The target is the bifunctional F420 biosynthesis protein FbiB from Bacilli, or possibly one domain of it.

Target sequence: MEIKEIIENRRIIKKFKQDPVDLDLLKSWLQVATWAPNHRMTEPWEVLFLGPDTRAKLNHKTNFGQAPIAIAILSKHGSTEIEKNENMVAVSCFIQNFMLLAWSNGVGTSWSSIGVAQSVRKMLHVADDYEVVGIFGVGYPEEIPLVKNRTKIDNKITHLD

Starting binder sequence: GFDFSDPNVSLFERDGLRIVVVRDRARNLFTSYVFPEDDPTLPPEEAPIYEVLLEPDDFTGNPEDDVDVVVGVGVEDDPEIIALAVEIALELNQ

Folding the sequences together gives this model.
Amino acid sequence: MEIKEIIENRRIIKKFKQDPVDLDLLKSWLQVATWAPNHRMTEPWEVLFLGPDTRAKLNHKTNFGQAPIAIAILSKHGSTEIEKNENMVAVSCFIQNFMLLAWSNGVGTSWSSIGVAQSVRKMLHVADDYEVVGIFGVGYPEEIPLVKNRTKIDNKITHLD
Amino acid sequence: GFDFSDPNVSLFERDGLRIVVVRDRARNLFTSYVFPEDDPTLPPEEAPIYEVLLEPDDFTGNPEDDVDVVVGVGVEDDPEIIALAVEIALELNQ
Repeated sequence: MEIKEIIENRRIIKKFKQDPVDLDLLKSWLQVATWAPNHRMTEPWEVLFLGPDTRAKLNHKTNFGQAPIAIAILSKHGSTEIEKNENMVAVSCFIQNFMLLAWSNGVGTSWSSIGVAQSVRKMLHVADDYEVVGIFGVGYPEEIPLVKNRTKIDNKITHLD
Repeated sequence: GFDFSDPNVSLFERDGLRIVVVRDRARNLFTSYVFPEDDPTLPPEEAPIYEVLLEPDDFTGNPEDDVDVVVGVGVEDDPEIIALAVEIALELNQ
């Protein structure tokens, strides 16, 4: 599958099959994702695999689409606001690499922002110097949502002299 | 204590409850601290917390899918209070 097709066809998944995802394969995708661009090579990403007790405490409204795997991805703050922002950019690239690689293997992801809540941070034991970038359901899609249109890039381009 | 001069801090009195809502506009997060209306001495750190996240769901268009609720650690999952916290967050978001 060509990279263009993977990028264009990837969807956020809301409903997952119960078929297990090979954990060694998933770990290999996370390893490849570390090739994200990362200013100063801080490697600020951390990954938490959420077991059944943790998922029960979170009580997410759809239990992350009933995905067989749920992971939280964190970004280390660093020592300055600039470092915090740069690290967030790096982790976002890491996440997109992971999502694209998973998709190329038929595995979809959801993305929940509930980790911004202080209660969730406590449930996940997240240290004060980390941000929860997202909590992701991971699994084979039960249903693939329809594509949403994109505005032509021409409307977003400005040429400066 | 709560700073009621802050526009992101609101007070509601409903259904025999006093609810202080702290809004985090950057995260679209509404933290509801729930007090019994007849117990003015309950300190904020002991109040049950309900956190409502409003996040548009990109593909359903259903407003119910735009809402996530997190019940605080050690707090009972009370459907009536959850519904009230959601209602208040939606009112403040208008």

All structures and binding outcomes here are computed predictions, and none has been measured in an experiment.

## Mutant 1

Problem: The binder's loop residue Asp77 hydrogen-bonds to target Asn59. What is the predicted net effect of Asp77→Val on binding, relative to the parent sequence (the best design so far)?

Solution: Essentially none, so the starting design remains the parent. Valine makes no steady target contact, suggesting that the hydrogen bond is dispensable.

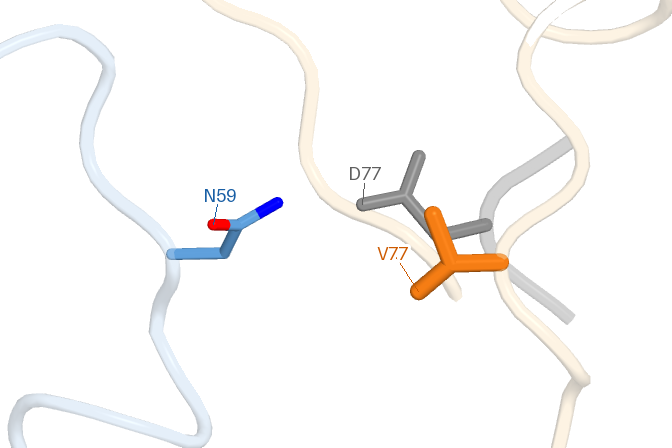
Asp77→Val near target Asn59, with the old side chain gray, the new one orange and target residues blue. Only one of the repeated predictions is pictured each time, with dashes for its possible hydrogen bonds; the description keeps to bonds found in a majority of the models.

## Mutant 2

Problem: Binder Glu51, in strand 4, rests on target Ala117 and hydrogen-bonds to the Gln118 and Ser119 backbone and the Ser119 side chain. Loop residue Asp57 forms a salt bridge with target Lys14. Is Glu51→Arg/Asp57→Glu predicted to bind more tightly or more loosely?

Solution: Far more loosely, with no reliable pose. Arginine cannot accept hydrogen bonds as glutamate does, though either mutation could be responsible.

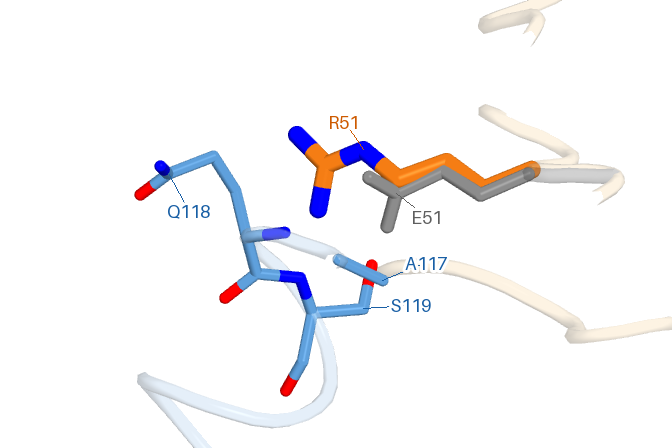
Glu51→Arg overlaid on the parent's pose, beside target Ala117, Gln118 and Ser119.

## Mutant 3

Problem: Glu51→Tyr alone replaces the binder's link to target residues 117–119. Is it worth synthesizing for tighter binding?

Solution: No, predicted binding is far worse, and the binder's placement becomes uncertain. A bulky, neutral ring probably cannot reproduce the carboxylate's hydrogen bonds.

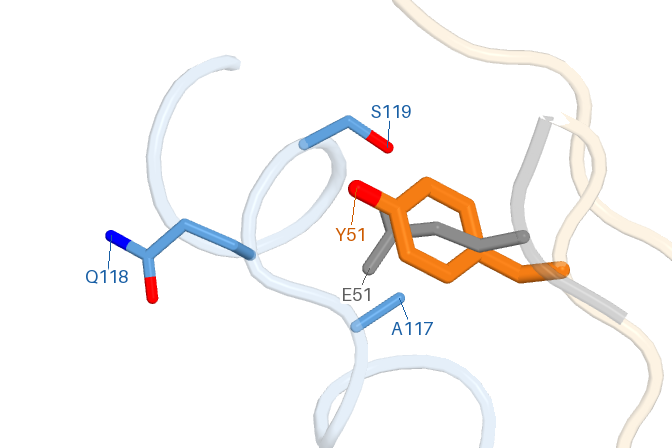
Glu51→Tyr beside target Ala117, Gln118 and Ser119.

## Mutant 4

Problem: Binder loop residue Phe59 lies against target Lys14 and Pro145. Asp68, in strand 5, touches target Ile114 and forms a salt bridge with Lys61. What net effect is expected from Phe59→Glu/Asp68→Ile?

Solution: A net loss in predicted binding, with no dependable pose. Removing the ring, the charge pair or both may be the cause.

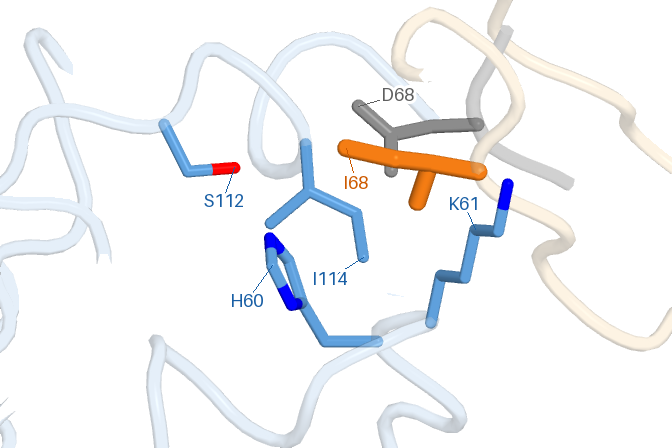
Asp68→Ile among target His60, Lys61, Ser112 and Ile114.

## Mutant 5

Problem: Binder Leu53, in strand 4, contacts target Ser113, Ile114 and Val116, while loop residue Gly72 grazes target Ser119. Should Leu53→His/Gly72→Thr tighten or loosen modelled binding?

Solution: It loosens it greatly, leaving no convincing complex. Polar histidine may suit this largely hydrophobic patch poorly, or threonine may strain the loop.

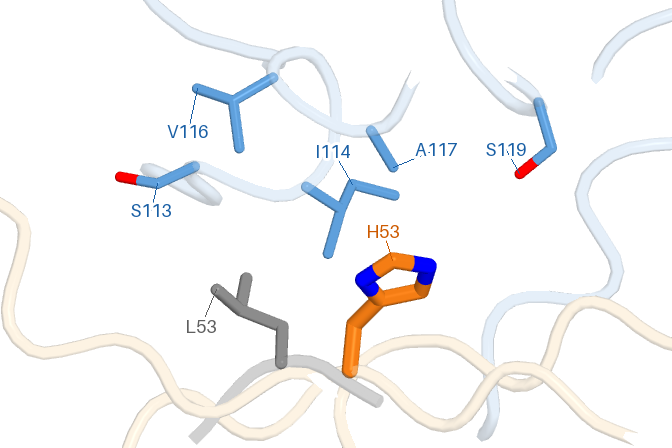
Leu53→His near target Ser113, Ile114, Val116, Ala117 and Ser119.

## Mutant 6

Problem: Phe59→Tyr adds a hydroxyl to the binder ring that lies against target Lys14 and Pro145. Do the predictions make it worth synthesizing?

Solution: Yes, predicted binding improves, and this becomes the parent sequence. Tyr59 holds no steady target contact, so the contacts do not explain the gain.

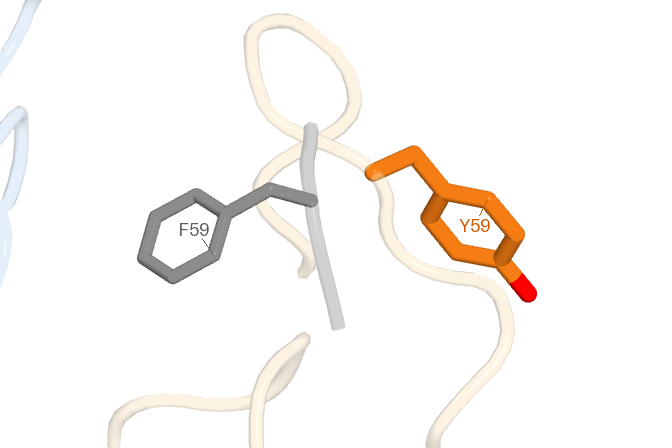
Phe59→Tyr with the earlier binder overlaid on the mutant's pose and no target residue near enough to draw.

## Mutant 7

Problem: Binder Val70, in strand 5, sits against target Ala117 and Val120, and Asp77 now only brushes target Asn59. What is the computed net effect of Val70→Lys/Asp77→Leu?

Solution: A large loss, with no trustworthy pose. This pair alone cannot show whether the added lysine or the exposed leucine is responsible.

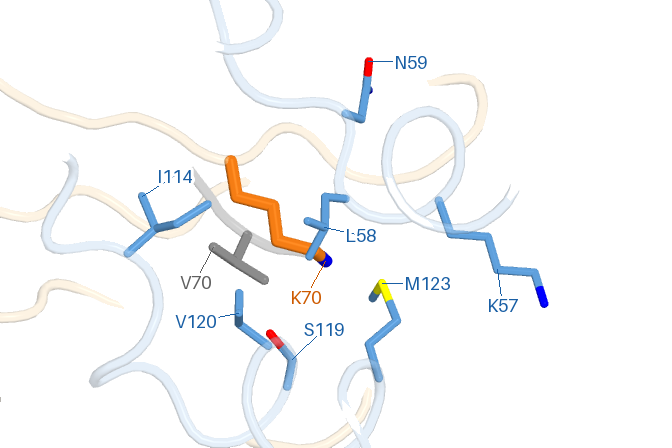
Val70→Lys near target Leu58, Asn59, Ile114 and Val120.

## Mutant 8

Problem: Asp77→Leu alone changes the binder residue that brushes target Asn59. Is tighter or looser binding predicted?

Solution: Much looser, again without a settled pose, so this mutation could account for Mutant 7. Valine was tolerated here in the earlier parent, and the faint contact does not explain why leucine differs.

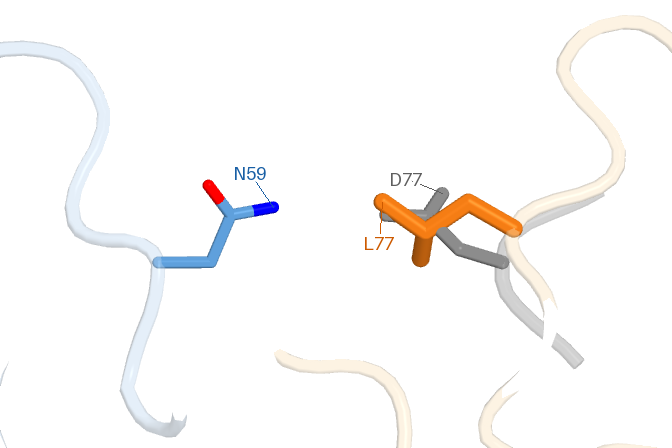
Asp77→Leu overlaid on the parent's pose, near target Asn59.

## Mutant 9

Problem: Binder loop residue Thr60 has no steady target contact, and Val70 touches target Ala117 and Val120. Is Thr60→Asp/Val70→Lys worth making?

Solution: Yes, predicted binding is far better, and this becomes the parent sequence. Asp60 forms a salt bridge with target Arg10, rests on Ile12 and hydrogen-bonds to its backbone. Lys70 keeps valine's contacts and adds hydrogen bonds to the backbone of target Leu58 and Asn59.

The pose shifts. Binder Pro56 now hydrogen-bonds through its backbone to target Ser113 and touches Ile114, while binder Leu29 leaves target Ala117 and binder Leu53 leaves target Ser113 and Val116. Both mutations plausibly help, the acid by meeting a positive charge and the long lysine by reaching backbone carbonyls, but neither is tested alone.

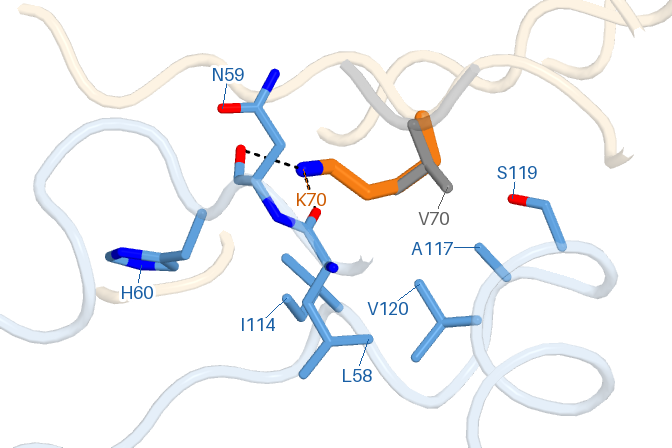
Val70→Lys near target Leu58, Asn59, Ala117 and Val120.

## Mutant 10

Problem: Binder Glu51 still grips target residues 117–119, and Tyr59 now nestles against target Ile12, Trp111 and Ser112. What net effect is predicted for Glu51→Asp/Tyr59→Asp?

Solution: A large loss, with no credible pose. Aspartate may be too short at 51 and cannot replace the ring's packing at 59, but the effects are inseparable.

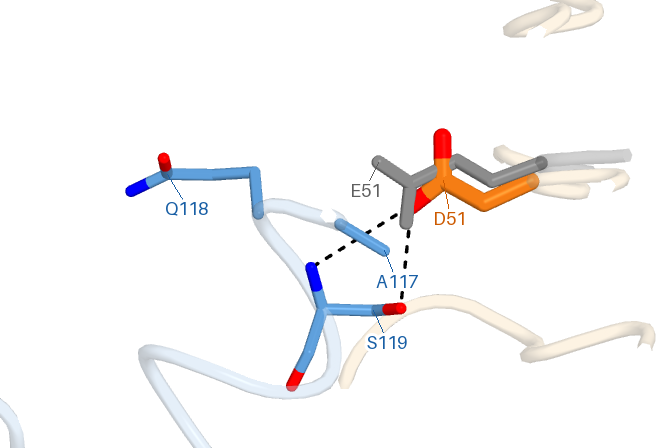
Glu51→Asp beside target Ala117, Gln118 and Ser119.

## Mutant 11

Problem: Binder loop residue Asp66 forms a salt bridge with target Lys61. Is Asp66→Trp expected to bind more tightly or more loosely?

Solution: More loosely. Tryptophan only skims Lys61, and binder Pro56 loses its contacts. New ones elsewhere, including binder Asn62 with target Lys148 and binder Lys70 with target Ile114, apparently do not compensate for these losses.

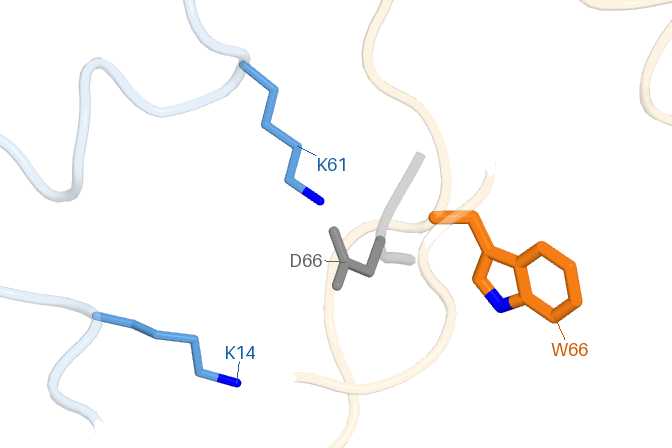
Asp66→Trp near target Lys14 and Lys61.

## Mutant 12

Problem: Binder Leu53 rests on target Ile114, and loop residue Asn62 hydrogen-bonds through its backbone to target Lys14. Does Leu53→Asn/Asn62→Val merit synthesis?

Solution: No, predicted binding is far worse, and no clear pose emerges. Asparagine may pack poorly on isoleucine, or branched valine may distort the loop.

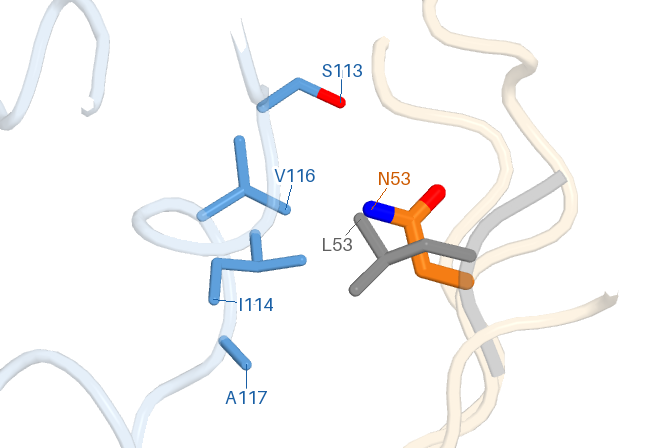
Leu53→Asn near target Ser113, Ile114, Val116 and Ala117.

## Mutant 13

Problem: Binder Ile49, in strand 4, has no steady target contact, while the Asn62 backbone bonds to target Lys14. What is the modelled net effect of Ile49→Pro/Asn62→Gln?

Solution: A large loss. Pro49 makes no steady contact either, and Gln62 merely grazes target Lys148. Binder Leu29 and Leu53 regain their earlier contacts as Pro56 loses its own. Proline may disrupt the strand carrying Glu51, although glutamine could also contribute.

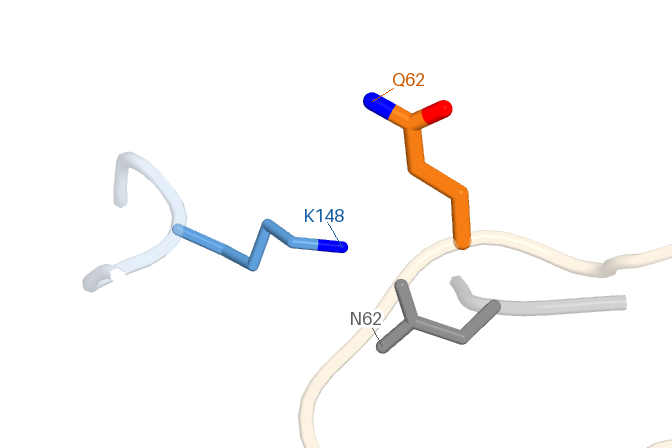
Asn62→Gln near target Lys148, with the parent overlaid on the mutant's pose.

## Mutant 14

Problem: Binder Leu53 touches target Ile114, and Val67, in strand 5, lightly contacts target Lys61. Is Leu53→Tyr/Val67→Ala predicted to bind more tightly or more loosely?

Solution: Far more loosely. Tyr53 lies on target Ser113 and Val116 instead, and Ala67 still skims Lys61. Binder Asp58 gains a salt bridge with target Lys14, but binder Pro56 comes away. The larger ring may displace that loop, or alanine may weaken the binder's own packing.

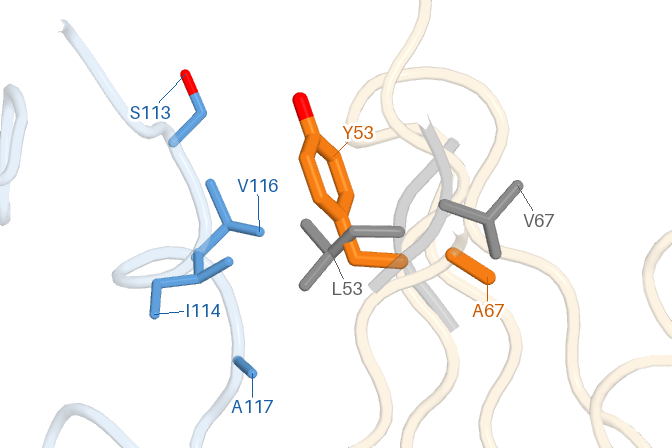
Leu53→Tyr/Val67→Ala with target Ser113, Ile114, Val116 and Ala117.

## Mutant 15

Problem: Binder Asp60 engages target Arg10 and Ile12, and Gly72 grazes target Ser119. Would Asp60→His/Gly72→Asn be worth making?

Solution: No, computed binding is far worse, and the pose is unresolved. Histidine gives up the negative charge facing Arg10, a likely cost, though replacing the flexible glycine may matter too.

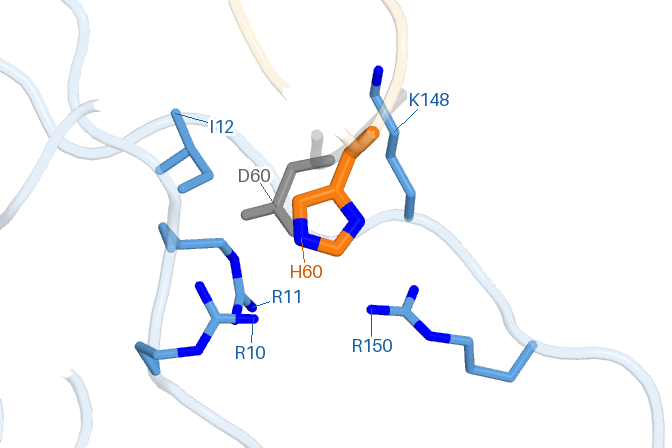
Asp60→His near target Arg10, Arg11, Ile12, Lys148 and Arg150.

## Mutant 16

Problem: Binder Glu51 touches target Ala117 and Gln118 and hydrogen-bonds to Gln118 and Ser119. What net effect does the prediction give for Glu51→Met?

Solution: A large loss, with no reliable placement. Methionine has similar reach but no carboxylate, suggesting that the hydrogen bonds matter more than filling the space.

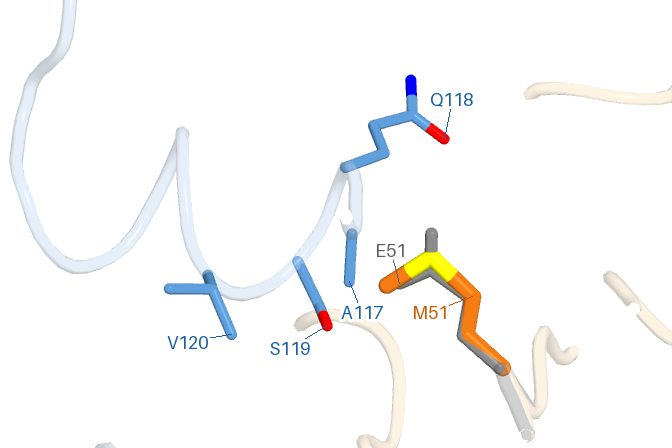
Glu51→Met overlaid on the parent's pose, beside target Ala117, Gln118, Ser119 and Val120.

## Mutant 17

Problem: Binder loop residue Arg27 leans on target Val116 and forms a salt bridge with Glu131. Should Arg27→Ile tighten or loosen predicted binding?

Solution: It loosens it. Isoleucine keeps the Val116 contact but not the salt bridge, so the charge probably contributes. Binder Asp57 also loses its backbone hydrogen bond to target Lys14.

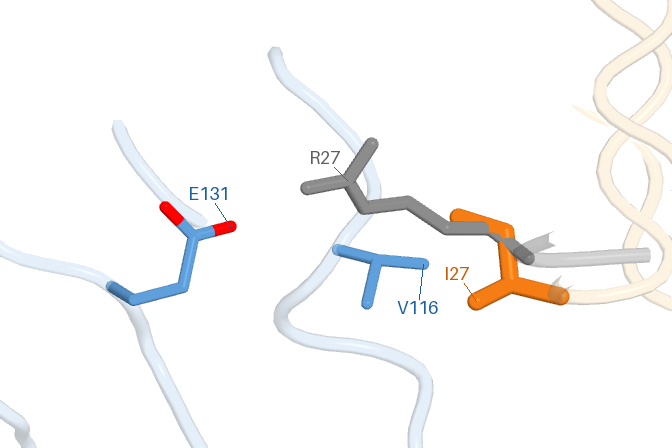
Arg27→Ile near target Val116 and Glu131.

## Mutant 18

Problem: Binder Val71, in strand 5, lightly touches target Ser119 and Met123. Is Val71→Ser worth synthesizing?

Solution: No, predicted binding is far worse. Serine still brushes Ser119, but binder Lys70 leaves target Ala117 and binder Asp57 loses its bond to target Lys14. Valine favors strands and may hold its neighbor Lys70 in place.

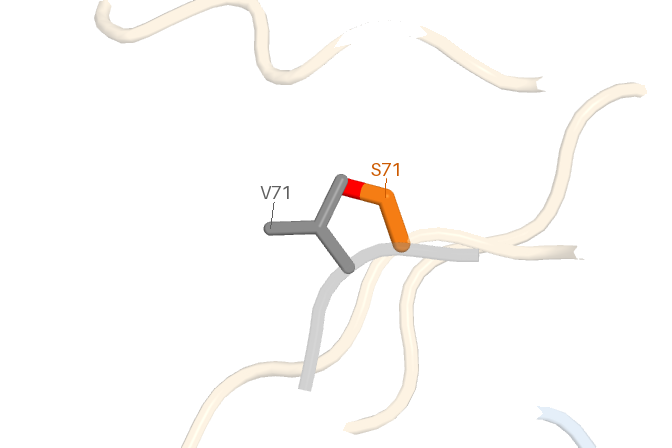
Val71→Ser, with no target residue near enough to draw.

## What the target wants

The best design is Mutant 9, carrying Phe59→Tyr/Thr60→Asp/Val70→Lys. It is predicted to bind far better than the start, with a confidently modelled interface.

Final binder sequence: GFDFSDPNVSLFERDGLRIVVVRDRARNLFTSYVFPEDDPTLPPEEAPIYEVLLEPDDYDGNPEDDVDVKVGVGVEDDPEIIALAVEIALELNQ

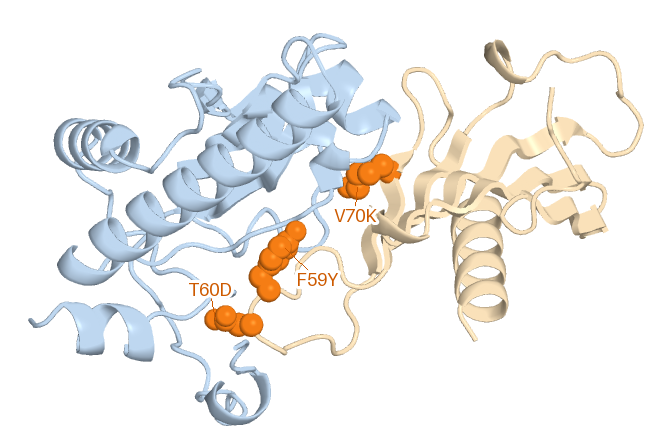
The final complex, with the target pale blue, the binder pale orange and side chains that differ from the start as orange spheres.

The predictions favor glutamate at binder position 51, hydrogen-bonded to target Gln118 and Ser119. Every mutant that replaces it fares far worse, including two single mutations. They also favor charges that complement the target: binder Asp66 for target Lys61, binder Arg27 for target Glu131 and, on evidence from paired mutations, binder Asp60 for target Arg10. Binder Asp57 and Asp68 also engage target Lys61.

In the best model, binder Lys70 packs on target Ala117 and Val120 while reaching the Leu58 and Asn59 backbone. The ring of binder Tyr59 covers target Ile12 and Trp111, and binder Leu53 and Pro56 rest on target Ile114, although Leu53 is only ever changed alongside another residue.

The predictions argue against trading the salt bridges at binder positions 27 and 66 for hydrophobic side chains, and against mutations that pull binder Pro56 from target Ser113. Even light contacts deserve care, since serine at binder position 71 and leucine at 77 each bring a large predicted loss.